User: The target is a nitroreductase from Actinomycetes: MGLIDHRPRRLLRRALRMPLWLYRHDLGWLLGTRVVYLATRGRRTGLRRETVLEVVGLNRAAGTVYVVSGWGARSDWYRNLLSAPALEIRLGRRRLQAPRHRFLDAEECRSLLIGYRARHPYAWKVIAPMLGFPADPSGIRGLDRVRAVSFSPASRPTPYRNDDEPARA

The starting minibinder is: DEDLLDGEEIFRRRFGRPLSPKEREAGADFALRFLAGEGDLFEDGRISREERERRRDRFFDAFKAYLAA

All structures and binding outcomes here are computed predictions, not measurements.

What would you expect L35G with R55Q to do to binding? Binder L35, in helix 2, touches target M18, W21 and L22; binder R55, in helix 3, meets target H25.

Reply: Probably weaken it. No reliable pose emerges, perhaps because glycine strips a hydrophobic contact and loosens the helix. The start remains the parent sequence.

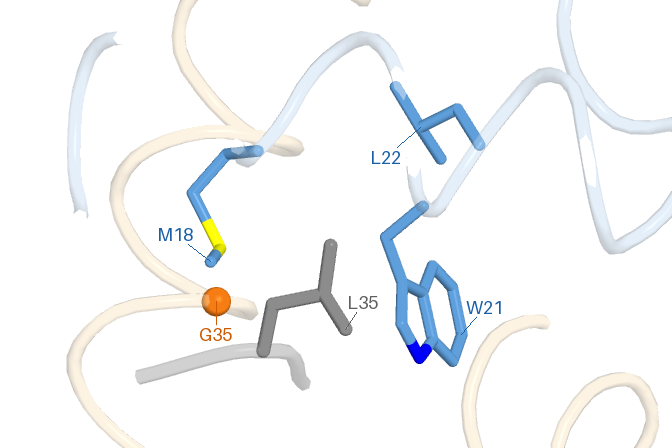
L35G beside target M18, W21 and L22, with the old side chain gray, the new orange and target residues blue. Dashes in these pictures mark polar contacts in a single prediction; the text goes by what most predictions agree on, which may be fewer bonds.

User: Is R55Y with F59T beneficial? In helix 3, R55 touches target H25, and F59 target L27 and L30.

Reply: No, it is predicted to be detrimental, with uncertain placement. Threonine may be too small and polar to cover those leucines.

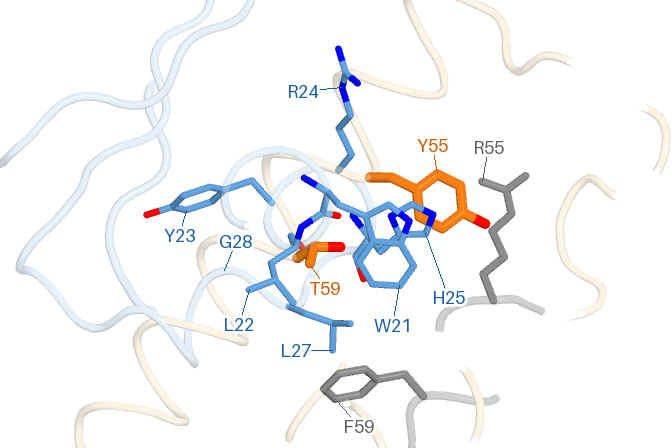
F59T and R55Y overlaid on the parent's pose, near target W21, L22, H25 and L27.

User: How would R24I with L35V change engagement? In helix 2, binder R24 grazes target W29, while L35 covers target M18, W21 and L22.

Reply: It greatly strengthens predicted engagement and becomes the parent sequence. V35 keeps those three partners, I24 brushes target L30, and binder E8 and F11 gain contacts with target R93 and W29 respectively. Compact hydrophobic side chains may suit this surface, though neither swap is isolated.

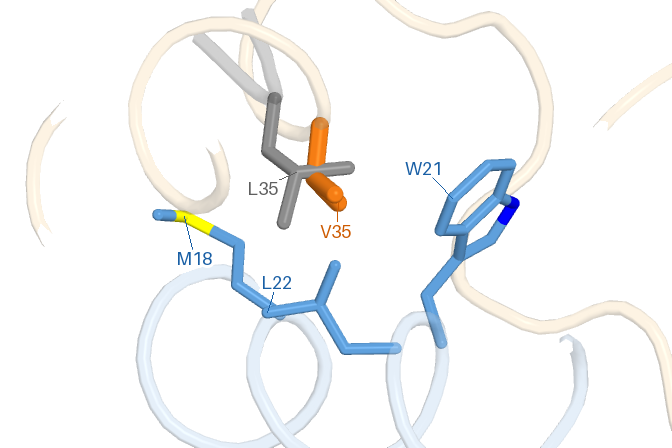
L35V beside target M18, W21 and L22.

User: Does E8R with F42R strengthen or weaken binding? E8, in helix 1, touches target W29 and salt-bridges target R93; loop residue F42 lies against target R13, R14 and R17.

Reply: It is predicted to weaken it sharply, leaving no dependable pose. Both swaps bring positive charge toward arginines, suggesting repulsion.

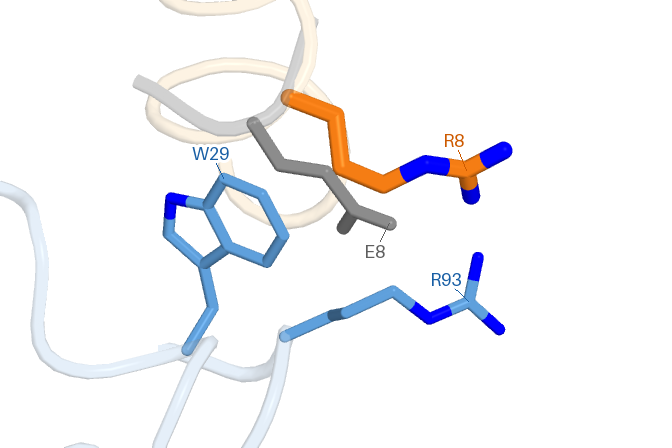
E8R beside target W29 and R93.

User: Is A28V with F42R stronger or weaker than the parent sequence? A28, in helix 2, skims target L30; F42 meets those three arginines.

Reply: Weaker, as modelled. V28 settles against target L30, but R42 finds no stable partner. The binder shifts, and its V35, E38 and L41 lose contacts, so F42 may help hold the parent's arrangement.

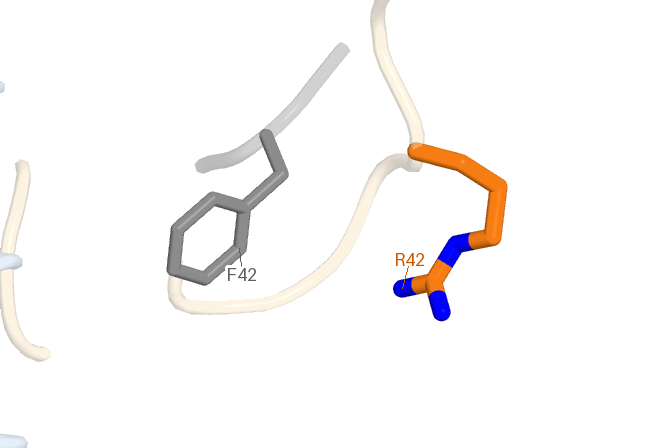
F42R, with the old binder overlaid on the new pose.

User: What should F34M with L41S do? F34, in helix 2, grazes target W21; loop residue L41 nestles among target R14, R17, M18 and W21.

Reply: Probably weaken binding severely. Placement becomes unreliable, plausibly because small, polar serine cannot replace leucine's packing.

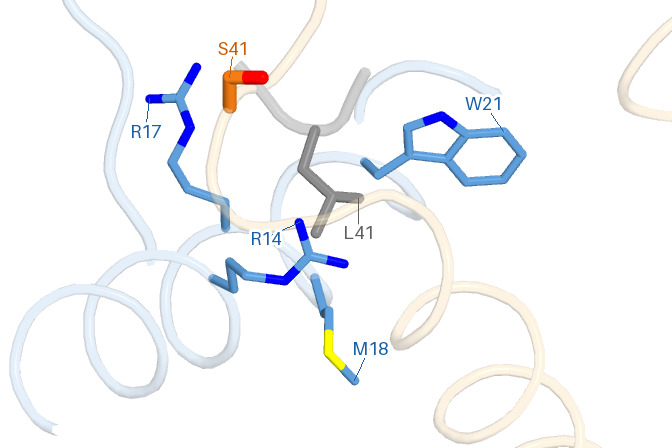
L41S overlaid on the parent's pose, near target R14, R17, M18 and W21.

User: Can I47H with R52Y be considered beneficial? Loop residue I47 and helix 3's R52 both touch target H25.

Reply: No, it is predicted to be inconsequential, so the parent sequence stays. H47 disengages, while Y52 touches target R24 and H25. New salt bridges, from binder E43 and R49 to target R24 and D26, may compensate.

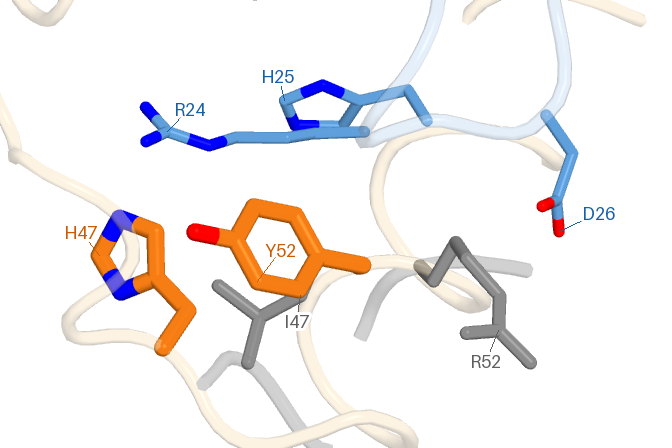
R52Y and I47H near target R24, H25 and D26.

User: How would L41Y with I47Y alter engagement? L41 sits by target M18 and W21 and makes a backbone hydrogen bond with target R17; I47 meets target H25.

Reply: It weakens predicted engagement. Y41 keeps the packing partners but loses that bond, and Y47 makes no lasting contact. Tyrosines may fit this loop awkwardly.

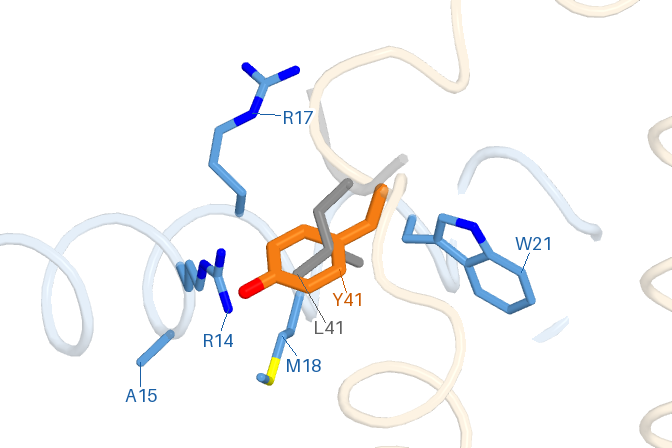
L41Y among target R14, R17, M18 and W21.

User: Would V35K with G45S strengthen or weaken binding? V35 touches target M18, W21 and L22; loop residue G45 skims target R24.

Reply: It is predicted to weaken it greatly, with no trustworthy pose. Burying lysine's charge against that hydrophobic patch is probably costly.

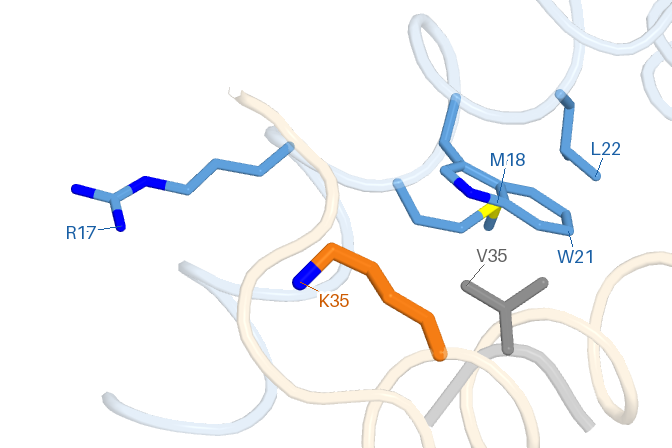
V35K near target R17, M18, W21 and L22.

User: Which describes E8Y with L32D, stronger or weaker? E8 contacts target W29 and R93; L32, in helix 2, contacts target M18 and L22.

Reply: Stronger in the prediction, making this variant the parent sequence. Y8 lies against both old partners, while D32 only grazes target M18. The pose shifts, and binder D6 salt-bridges target R93. Tyrosine's ring may suit the flat faces of tryptophan and arginine, though D32 could also contribute.

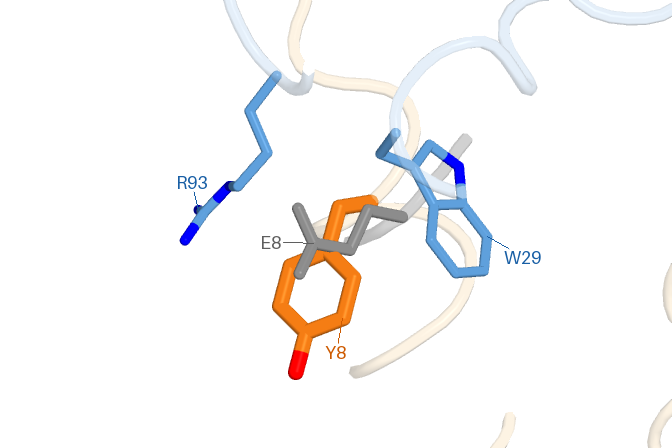
E8Y beside target W29 and R93.

User: What do you expect from G27V with D32A? In helix 2, G27 lightly touches target L30, and D32 target M18.

Reply: Probably much weaker binding. No clear pose emerges; valine may crowd a spot where only glycine fits.

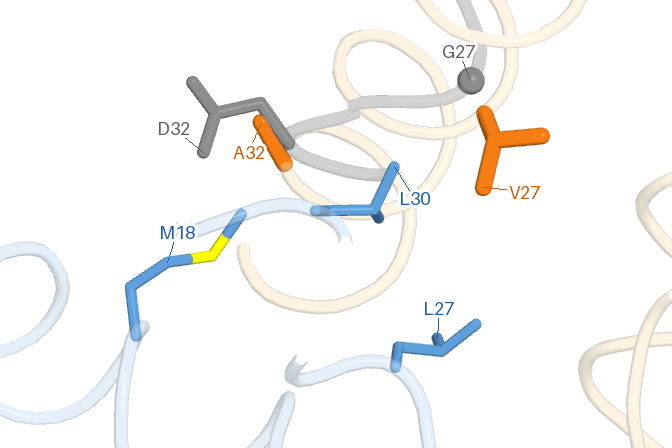
G27V and D32A near target M18, L27 and L30.

User: Does G27I with F42D benefit engagement? G27 skims target L30, and F42 now rests against target R24.

Reply: No, it is predicted to be highly detrimental, with placement unresolved. Crowding at binder position 27 is again plausible, although aspartate could also disturb the loop.

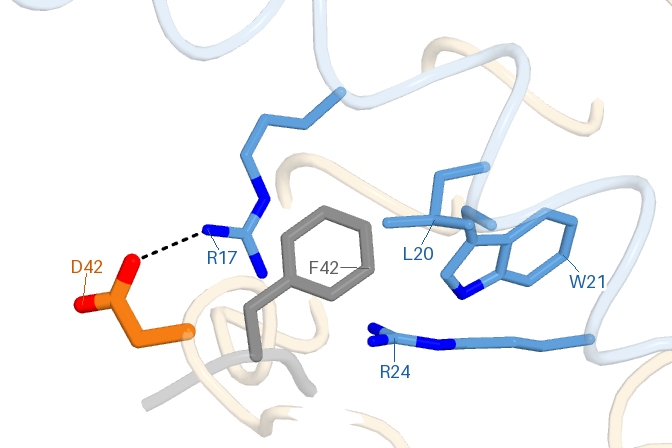
F42D near target R17, L20, W21 and R24.

User: How would G7V with R56F affect engagement? G7, in helix 1, brushes target D26 and W29; R56, in helix 3, salt-bridges target D26 and touches target L27.

Reply: It greatly weakens predicted engagement, leaving no convincing pose. Phenylalanine cannot form that salt bridge, and valine may add crowding.

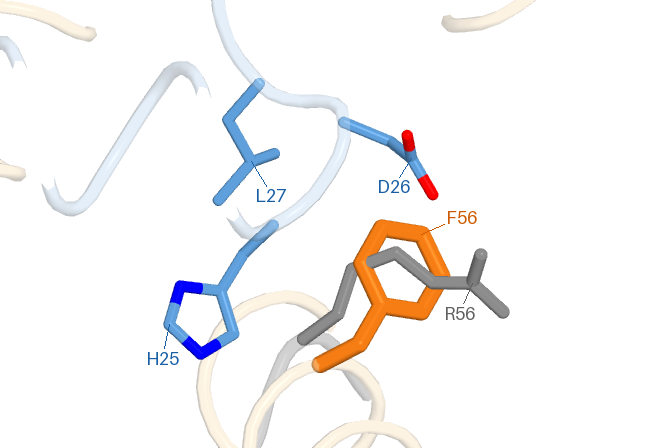
R56F overlaid on the parent's pose, near target H25, D26 and L27.

User: Is Y8F with F42L expected to strengthen or weaken binding? Y8 contacts target W29 and R93; F42 contacts target R24.

Reply: Expected to weaken it. F8 keeps both partners, L42 makes a backbone hydrogen bond with target R24, and binder D44 salt-bridges target R90. These contacts do not explain the decline.

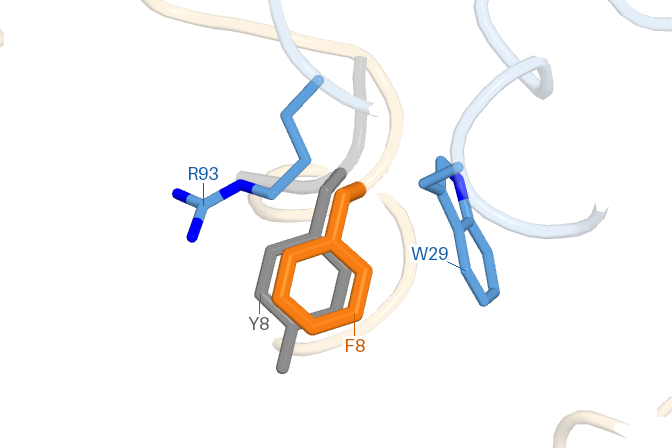
Y8F beside target W29 and R93.

User: Is Y8R with I24Q a stronger or weaker binder? Y8 meets target W29 and R93; I24 grazes target W29 and L30.

Reply: Far weaker, as computed. Q24 touches target L30 and hydrogen-bonds to target W29's backbone. R8 keeps both partners, but its charge beside target R93 probably outweighs those gains.

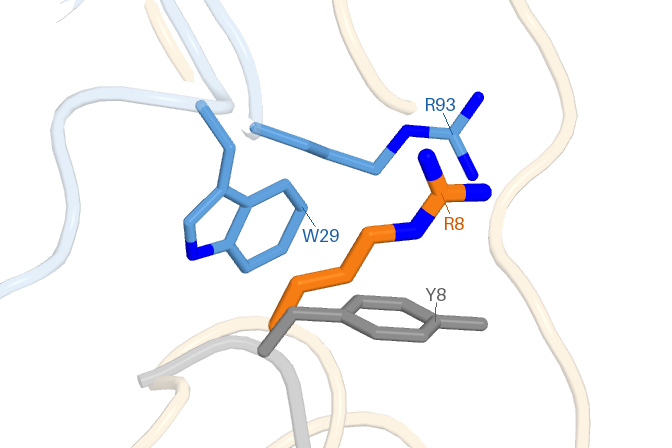
Y8R beside target W29 and R93.

User: What would A28V with F42R do in this parent sequence? A28 brushes target M18 and L30; F42 rests against target R24.

Reply: Probably strengthen binding, so both swaps are kept. V28 presses against target L30, and R42 only skims target R24. Binder Y8 gains target P166, and I24 gains target W29 and A167. This pair hurt earlier; with F42 already displaced from its original site, replacing it may now cost less.

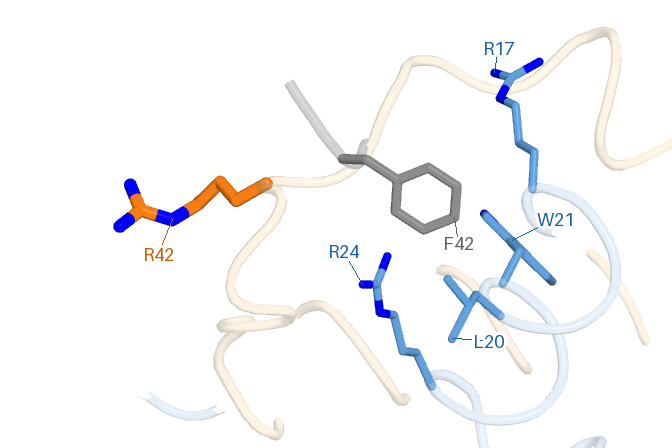
F42R near target R17, L20, W21 and R24.

User: Can Y8R with R46E be called beneficial? Y8 touches target W29, R93 and P166; loop residue R46 has no regular partner.

Reply: No, it is predicted to be very detrimental. E46 also lacks a partner. R8 retains target W29 but likely repels target R93. Binder I24 loses contacts, and binder D40 loses its salt bridge to target R17.

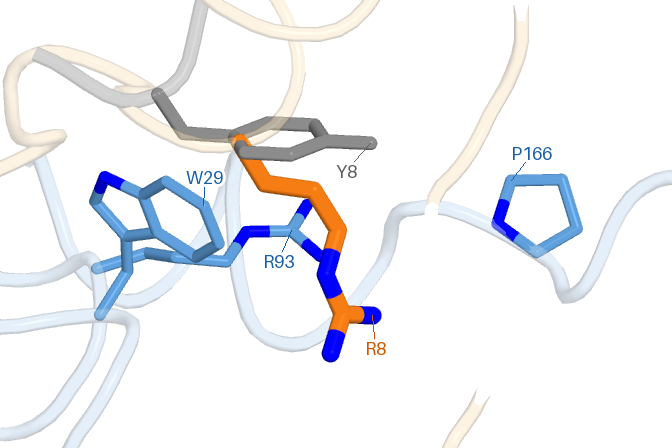
Y8R near target W29, R93 and P166.

User: Which design comes out best, and what does this target want?

Reply: The design carrying E8Y, R24I, A28V, L32D, L35V and F42R is predicted to bind far better than the start, with a confidently modelled interface: DEDLLDGYEIFRRRFGRPLSPKEIEAGVDFADRFVAGEGDLREDGRISREERERRRDRFFDAFKAYLAA

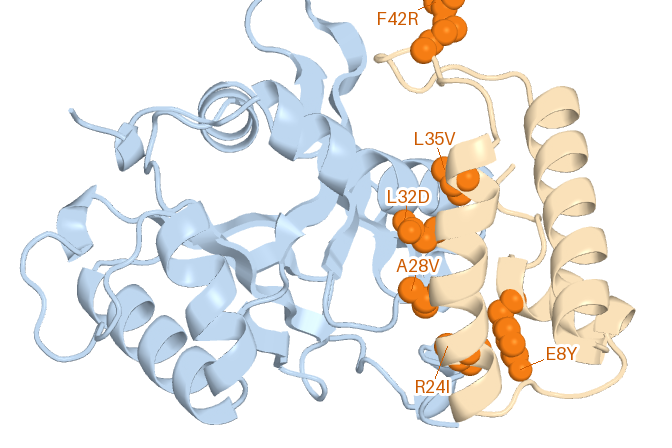
The final complex, with the target pale blue, the binder pale orange and changed side chains as orange spheres.

The predictions favor hydrophobic coverage of target M18, W21, L22, L27, W29 and L30. The binder supplies it through branched side chains at 24, 28 and 35, leucine at 41 and phenylalanine at 59, with tyrosine at 8 spanning target W29, R93 and P166. Complementary charges surround this patch: binder D6 pairs with target R93, D40 with target R17, and R52 and R56 with target D26.

They disfavor arginine at binder position 8, glycine or lysine at 35, serine or tyrosine at 41, bulk in place of G7 or G27, and loss of R56 or F59. What position 42 tolerates appears to depend on the pose. Because the swaps come in pairs, each single-position preference remains an inference.